Researcher: The target is a DUF2087 domain-containing protein from Staphylococcus: MSDVKKRFMKDHKIHTIPRKEKDKKALMEIIAAEFESEKNYSEKEINAVLQSFYDDYVLLRRYLVDYSLLTRDNEGKEYKVSRNDEGIKNDE

The starting antibody Fv, numbered sequentially along each chain, is: VH: QITLKESGPTLVKPTQTLTLTCTFSGFSLNTGEIKVSWIRQPPGKALEWLASILVNDLVYYNPSLKSRLTVTKDTSKNQVVLTMTNMDPVDTATYYCARTVLLVLDYWGQGTLVTVSS VL: DIQMTQSPSSLSTSVGDRVTITCRASQDISYRLAWYQQKPGKAPKLLIYDASTLQSGVASRFSGSGSGTDFTFTISSLQPEDVATYFCQQARSARYTFGQGTKLEIK

Predicted structure:
């Protein structure tokens, strides 16, 4: 199922941010797969990877944090990928 | 125009450290979608991914081998260096470096056979 | 880690025949699968990525399909130069893993 990829990406870059939350979350999960799940990242490292997908990489980083796919430390200086919603999911 | 080439010793004794250099041209490692990856293939066996290095010296390692692997780069020389400690005869393989664009290995070096033997 | 299982392990068929190779992932990898060709003594060559997208410069007789856990690689009409080992690679995560390969020979 690459429907979200076909609709919102071209050549591995995001051309349109989805309006619907379901599609936006699915797109962010595709982006999150690029990161190693047991590794700590600096903000600079996160931004460098995210910038390859979209010019407004700060927006992407915010979405990843909002969807709990990326967590940040107490100072917001280190990030870690959080695969799936391990008990923090709020499905209706 | 995109090329990669592996260089280093072809014979290593057990317990020694292997150092291989990948020299590449036609691209740079200054964006996050481009990586240089190390892959090995024991004779007659499946390919095994070892590590990938990308922007800002970020490195992804195969967890089963992470304690033995170090990958560094020298962007001024277009080189990536693999170091693998405590070599054993089971590590005999052809070692490749390859360009990874996001999730695919689109250009490969010719490979170098490394034999680990007393 | 995600294990990739290919079948068959080898096959021998005639020029002009349709060839089908399957790859199964131990867990859902969505569309994130690549197929490679490796001729004897040579480095692998990328043929297909994202399960079905043909790499630039690759002959149209090669195709791929599938998603989730089950994937198929097809050569519509086997040519003599297609003698090689073919293998799949998952790229769901940054920990790439490879199928063990399918050796293709001509009768």
């Amino acid at each position: 199922m690459s429907d979200v990829k076909k609709r919102f990406m071209k050549d591995h870059k995001i051309h349109t941010i989805p309006r619907k939350e379901k599609d936006k979350k699915a797109l962010m999960e595709i982006i999150a797969a690029e990161f190693e799940s047991e590794k700590n990242y600096s903000e600079k490292e996160i931004n460098a990877v995210l910038q390859s997908f979209y010019d407004d990489y700060v927006l992407l980083r915010r979405y990843l944090v909002d969807y709990s796919l990326l967590t940040r430390d107490n100072e917001g200086k280190e990030y870690k990928v959080s695969r799936n919603d391990e008990g923090i999911k709020n499905d209706e | 125009q995109i090329t990669l080439k592996e260089s280093g010793p072809t014979l290593v004794k057990p317990t020694q450290t292997l150092t291989l250099t990948c020299t590449f041209s036609g691209f740079s490692l200054n964006t996050g979608e481009i990586k240089v990856s190390w892959i090995r293939q024991p004779p007659g066996k499946a390919l095994e991914w070892l590590a990938s290095i990308l922007v800002n010296d970020l490195v992804y390692y195969n967890p089963s081998l992470k304690s033995r692997l170090t990958v560094t780069k020298d962007t001024s020389k277009n080189q990536v260096v693999l170091t693998m400690t405590n070599m054993d005869p089971v590590d005999t393989a052809t070692y490749y470096c390859a360009r990874t664009v996001l999730l695919v290995l689109d250009y490969w070096g010719q490979g170098t056979l490394v034999t680990v033997s007393s | 880690d995600i294990q990739m299982t290919q079948s068959p392990s080898s096959l021998s068929t005639s020029v002009g025949d349709r060839v089908t190779i399957t790859c199964r992932a131990s867990q859902d990898i969505s569309y994130r699968l690549a197929w490679y060709q490796q001729k004897p003594g040579k480095a692998p060559k990328l043929l297909i990525y994202d399960a079905s997208t043909l790499q630039s410069g690759v002959a149209s007789r090669f195709s791929g399909s599938g998603s989730g856990t089950d994937f198929t690689f097809t050569i519509s009409s086997l040519q003599p130069e297609d003698v090689a080992t073919y293998f799949c690679q998952q790229a769901r995560s940054a920990r790439y893993t490879f199928g063990q390969g399918t050796k293709l020979e001509i009768k």

Modeller: All structures and binding changes here are computed predictions, not measurements.

Researcher: The first trial is VL S52→D. What does the serine touch?

Modeller: Nothing on the target consistently. With the swap, the design is more likely to bind, by the model, and becomes the incumbent, the best so far and the base for the next trial. The aspartate has no steady partner either, so the contacts don't explain the gain.

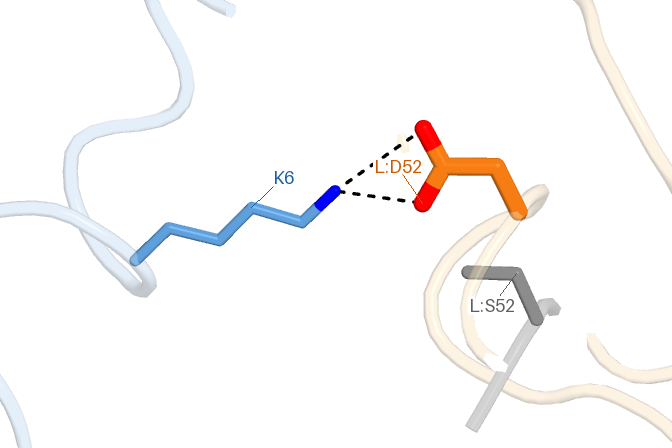
VL S52→D and target K6, with the old side chain gray, the new one orange and the target blue. Dashes in these pictures mark polar contacts in a single prediction; the description keeps to bonds found in a majority of the models.

Researcher: What about VH Y60→V with VL T53→D?

Modeller: VH Y60 hydrogen-bonds to target Y41 and the E34 backbone, and lies against F35, E36, K39 and Y41. VL T53 grazes target K6. The model rates the pair far less likely to bind and cannot place it reliably. Losing the tyrosine's ring and hydroxyl is the likelier cause, though the swaps aren't separated.

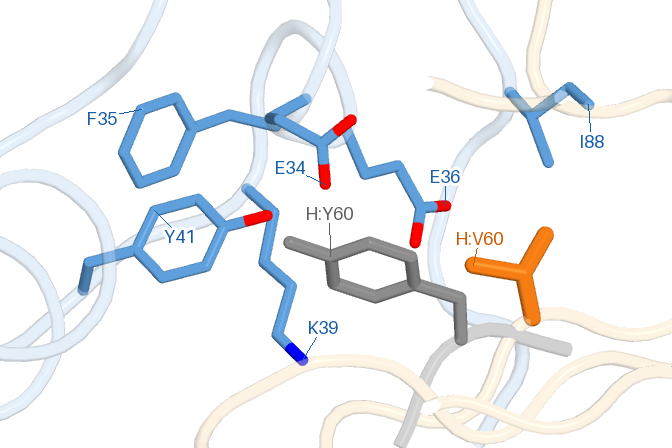
VH Y60→V with target E34, F35, E36, K39 and Y41.

Researcher: And VH L105→I with VL Y31→F?

Modeller: VH L105 has no lasting target contact, while VL Y31 brushes target M1 and S2. Binding is more likely, by the model, so both swaps join the incumbent. VL F31 rests on target K5 and I30, and VL R95 gains a salt bridge to target E36. A ring without the hydroxyl may suit I30, but VH I105 could also be acting indirectly.

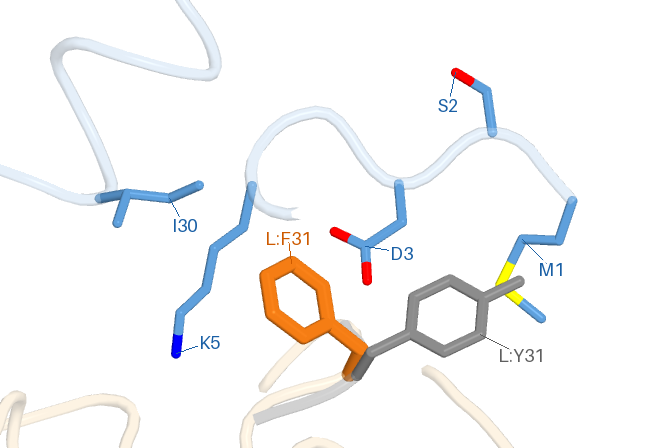
VL Y31→F with target M1, S2, K5 and I30.

Researcher: How does VH L103→I with VL F31→W fare?

Modeller: VH L103 sits against target A33 and E34, and VL F31 against target K5 and I30. This variant is predicted to be much less likely to bind, with no dependable pose. Both swaps stay hydrophobic, so I suspect shape: isoleucine branches nearer the backbone, and tryptophan needs more room.

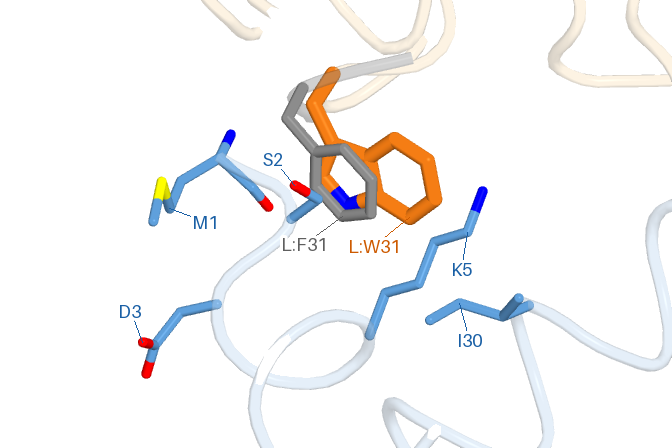
VL F31→W with target S2, D3, K5 and I30.

Researcher: What does VL R32→M do alone?

Modeller: The arginine only skims target I30 and A33. By the model, binding is about as likely as before, and the incumbent stays. Methionine settles against target I30, and VH L58 picks up target E45, but this extra packing brings no evident advantage.

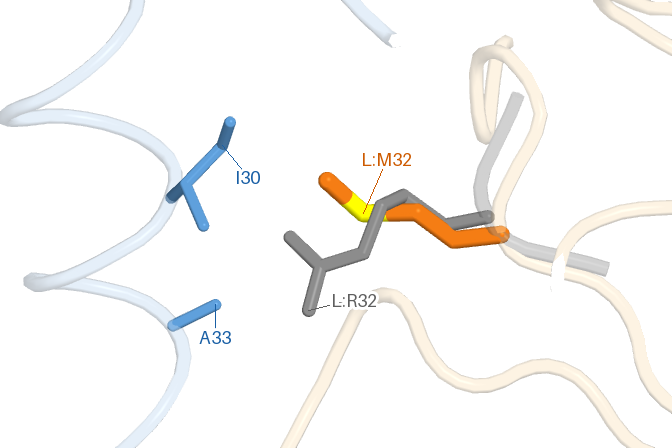
VL R32→M with target I30 and A33.

Researcher: In CDR-L3, what about VL R92→L with VL R95→W?

Modeller: VL R92 lightly touches target A33, whereas VL R95 forms salt bridges with target E36 and E38. The variant is far less likely to bind, by the model, and its placement is uncertain. Removing a positive charge from beside that acidic loop is a plausible cause, although either swap could contribute.

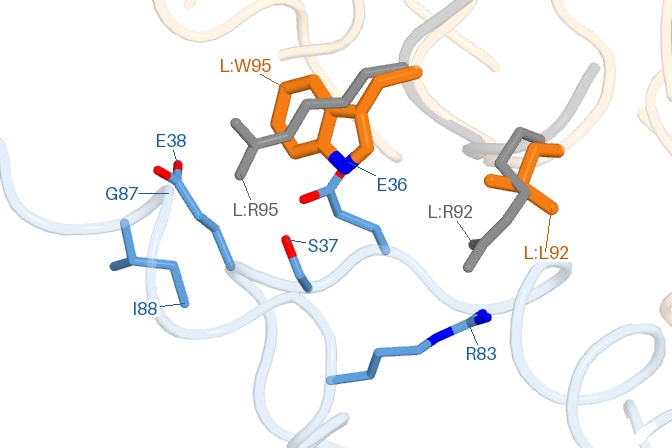
VL R92→L and R95→W laid onto the incumbent's pose, with target E36, E38 and R83.

Researcher: And VH V55→F with VL A94→Y?

Modeller: VH V55 meets target A48, and VL A94 just reaches the target stretch from A33 to E36. The model makes binding much less likely and finds no convincing arrangement. Two small side chains become aromatic, and either may crowd the interface.

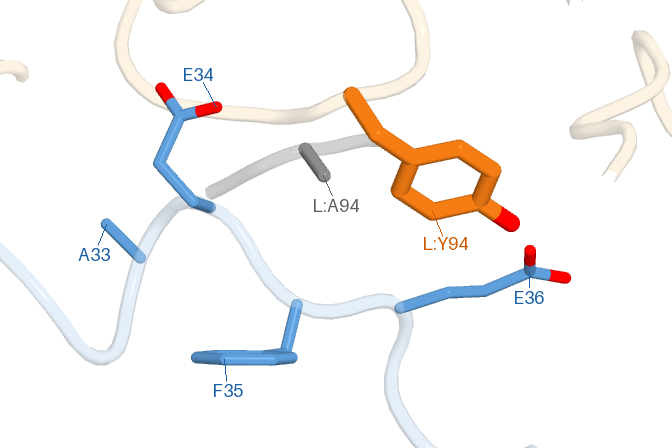
VL A94→Y with target A33, E34, F35 and E36.

Researcher: What happens with VH L58→K and VH V101→T?

Modeller: VH L58 leans on target K39 and Y41, and VH V101 on target H12. Together the swaps leave the design far less likely to bind, by the model, with no trustworthy pose. Both make nonpolar contacts more polar, and the new lysine may repel target K39.

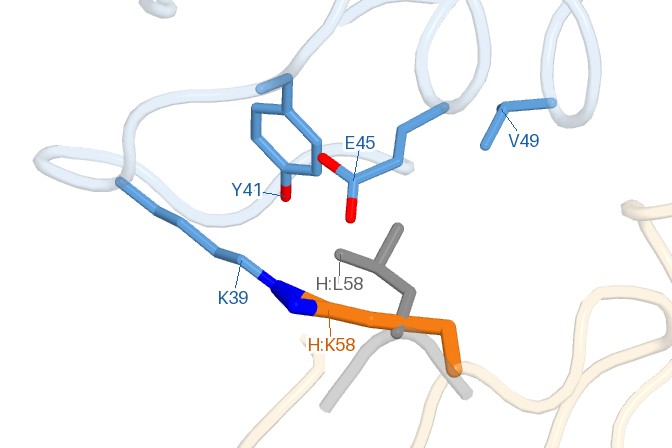
VH L58→K with target K39, Y41, E45 and V49.

Researcher: How about VL F31→D with VL D50→I?

Modeller: VL F31 covers target K5 and I30, and VL D50 forms a salt bridge with that same lysine. Predicted binding becomes much less likely, and no clear complex emerges. The pair removes both a ring and a salt bridge, and an acid at VL 31 apparently cannot make up for that.

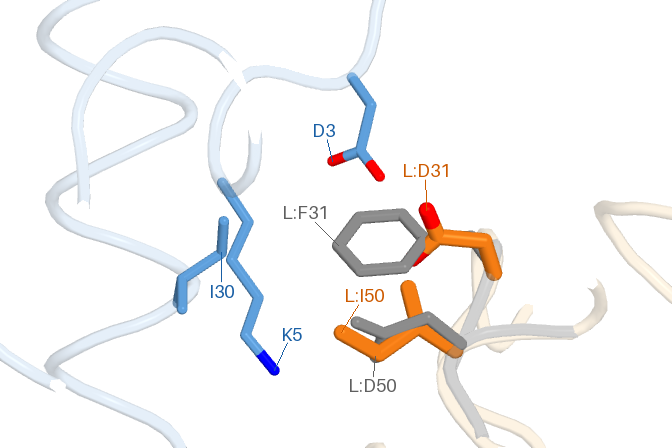
VL F31→D and D50→I laid onto the incumbent's pose, with target D3, K5 and I30.

Researcher: What about VL A94→F by itself?

Modeller: The alanine makes glancing contact with target A33 through E36. This single swap makes the design far less likely to bind, by the model. There is no reliable pose to inspect, but a rigid ring may not fit so close to that stretch.

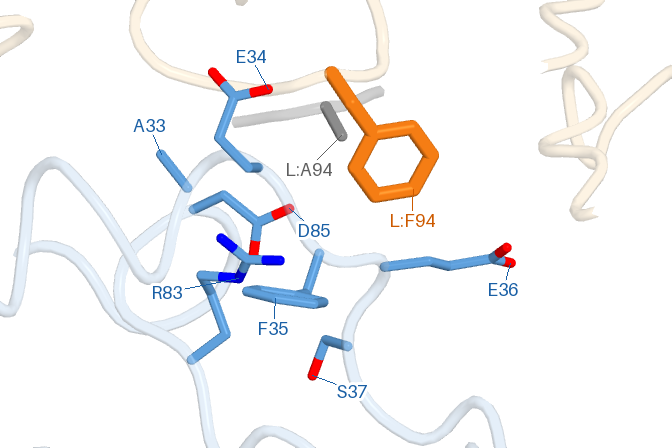
VL A94→F with target A33 through S37, R83 and D85.

Researcher: And VH L58→G alone?

Modeller: That removes the side chain lying against target K39 and Y41. The model judges binding far less likely and cannot settle on a placement. The leucine's packing probably matters, though glycine could also loosen CDR-H2.

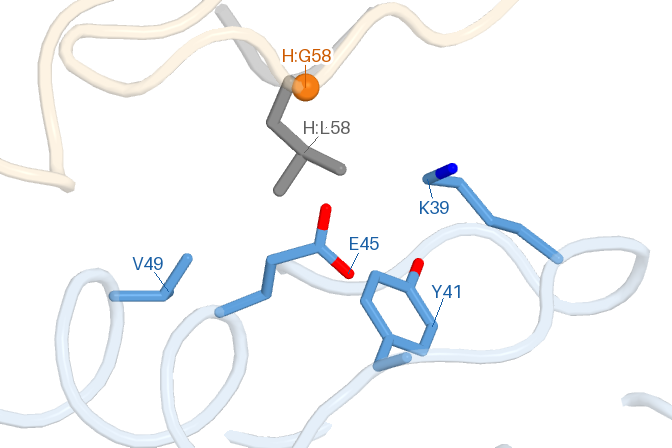
VH L58→G laid onto the incumbent's pose, with target K39, Y41, E45 and V49.

Researcher: What does VL A94→I do to the alanine's light contact with target A33 through E36?

Modeller: The predicted likelihood of binding is essentially unchanged, so the incumbent keeps alanine. Isoleucine presses on target E36, and VH Y60 gains a hydrogen bond to target Y41. However, packing is lost between VH Y60 and target F35, VL F31 and target I30, and VL R95 and target E36. These shifts may cancel. Since some extra bulk is tolerated, phenylalanine's trouble may be its shape or reach.

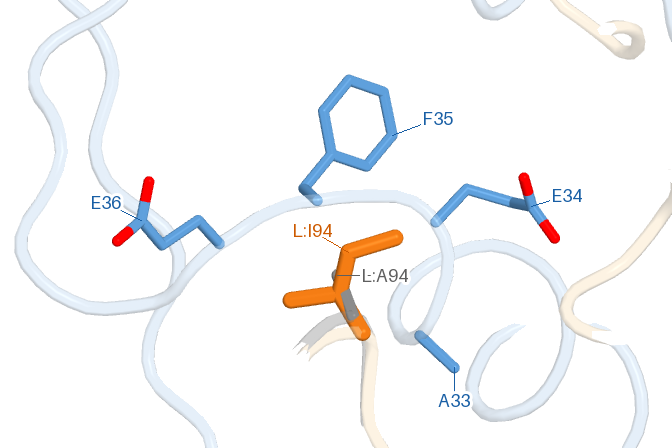
VL A94→I with target A33, E34, F35 and E36.

Researcher: How does VH K35→R with VL F31→W compare?

Modeller: VH K35 makes a salt bridge with target E34, while VL F31 contacts target K5 and I30. By the model, this variant is much less likely to bind, and its pose is unresolved. Arginine keeps the charge but changes the geometry. Tryptophan at VL 31 now features in two large losses, which makes it suspect, but neither isolates it.

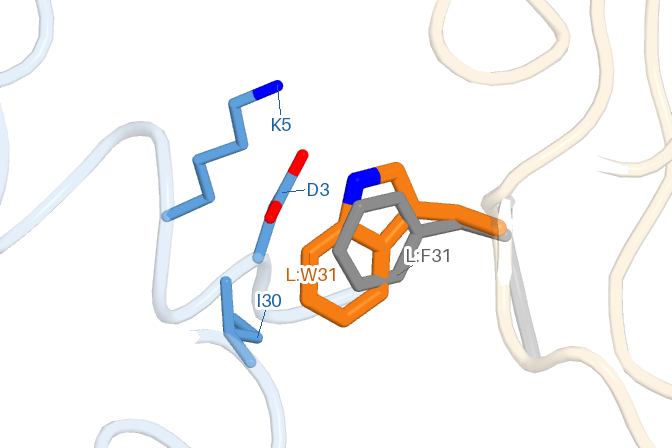
VL F31→W laid onto the incumbent's pose, with target D3, K5 and I30.

Researcher: And VH L102→R with VL A94→M?

Modeller: VH L102 nestles against target H12 and F53, and VL A94 borders target A33 through E36. Binding is far less likely in the prediction, which offers no credible pose. Arginine may put a charge where those rings favor a nonpolar partner, though the methionine's share is unknown.

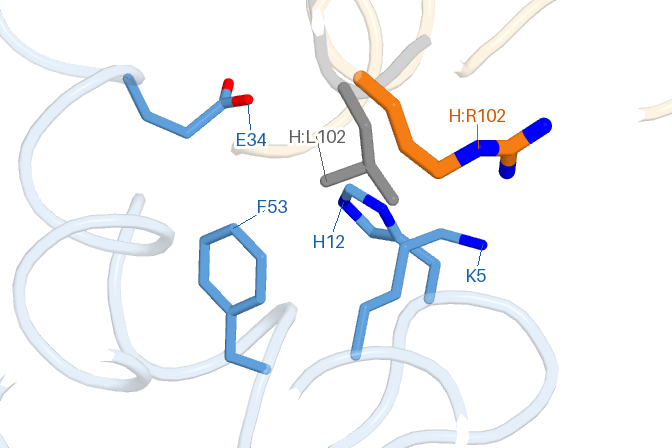
VH L102→R with target K5, H12, E34 and F53.

Researcher: What about VH V59→D with VL F31→Y?

Modeller: VH V59 scarcely reaches target K39, and VL F31 lies on target K5 and I30. The design is far more likely to bind, by the model, and becomes the incumbent. VH D59 forms a salt bridge with target K39, and the restored VL Y31 rests on target S2 and D3. VH L58 adds contact with target E45, while VL R32 gains a salt bridge to target D3 but also nears the like charge of K5. Better charge pairing plausibly drives the gain, though neither swap can take sole credit.

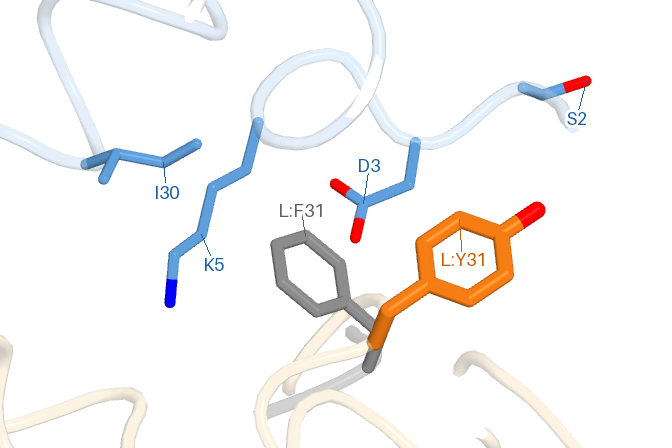
VL F31→Y with target S2, D3, K5 and I30.

Researcher: From there, what do VH L58→W and VL Y31→R do?

Modeller: VH L58 now sits against target Y41 and E45, and VL Y31 against target S2 and D3. The model finds this variant much less likely to bind and gives it no firm placement. Tryptophan may be too bulky, or arginine may add too much positive charge near VL R32 and target K5.

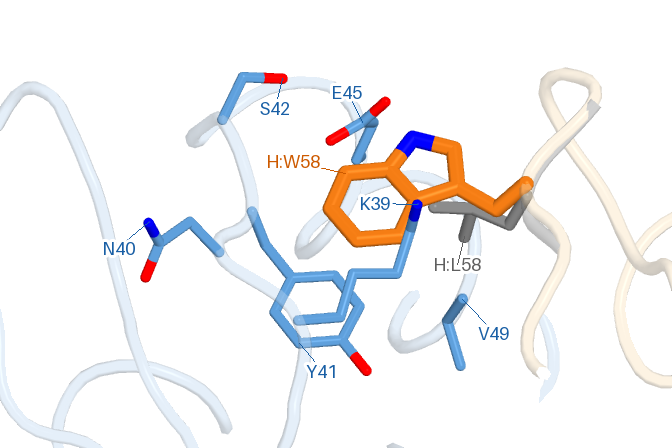
VH L58→W laid onto the incumbent's pose, with target K39, Y41, E45 and V49.

Researcher: Which design ranks best overall?

Modeller: The one carrying VH V59→D, VH L105→I and VL S52→D, with VL 31 back at its starting tyrosine. By the model, it is far more likely to bind than the start, with moderate confidence in the interface. Its sequence is: VH: QITLKESGPTLVKPTQTLTLTCTFSGFSLNTGEIKVSWIRQPPGKALEWLASILVNDLDYYNPSLKSRLTVTKDTSKNQVVLTMTNMDPVDTATYYCARTVLLVIDYWGQGTLVTVSS VL: DIQMTQSPSSLSTSVGDRVTITCRASQDISYRLAWYQQKPGKAPKLLIYDADTLQSGVASRFSGSGSGTDFTFTISSLQPEDVATYFCQQARSARYTFGQGTKLEIK

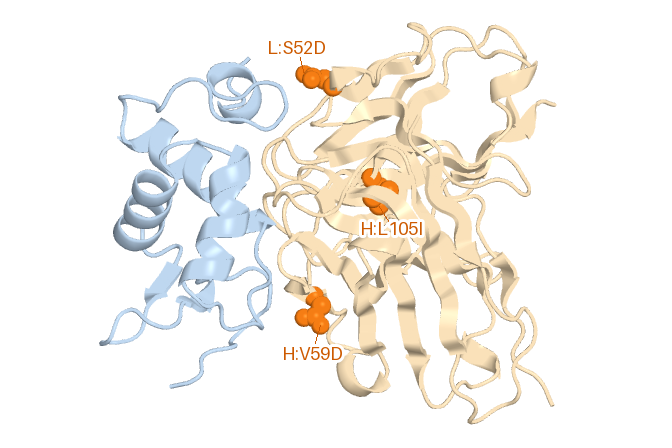
The whole final complex, with the target pale blue, the binder pale orange and side chains that differ from the start as orange spheres.

Researcher: So what does this target want from a binder?

Modeller: The predictions favor complementary charges around closely fitted packing. Positive side chains meet the target's acids: VH K35 pairs with E34, VL R95 with E36, E38 and E86, and VL R32 with D3, although methionine at VL 32 does about as well in an earlier design. Aspartates meet the target's lysines: VH D59 pairs with K39, VL D50 with K5 and, in the final complex, VL D52 with K6.

For packing, they favor tyrosine at VH 60, whose ring lies along target F35, E36, K39 and Y41 and which hydrogen-bonds to the E34 backbone. Modest aliphatic side chains supply much of the rest: VH L58 on target Y41 and E45, VH V55 on target A48, VH L102 on target H12 and F53, and VH L103 on target A33 and E34. VH E33 adds packing and a backbone hydrogen bond at target S52, and every incumbent has tyrosine or phenylalanine at VL 31.

The clearest things to avoid, from single swaps, are glycine at VH 58 and phenylalanine at VL 94, where alanine or isoleucine fits. Less certainly, because the swaps come in pairs, the predictions disfavor removing the ring at VH 60, breaking the salt bridges at VL 50 and VL 95, and putting a charge or a larger ring at the packing positions.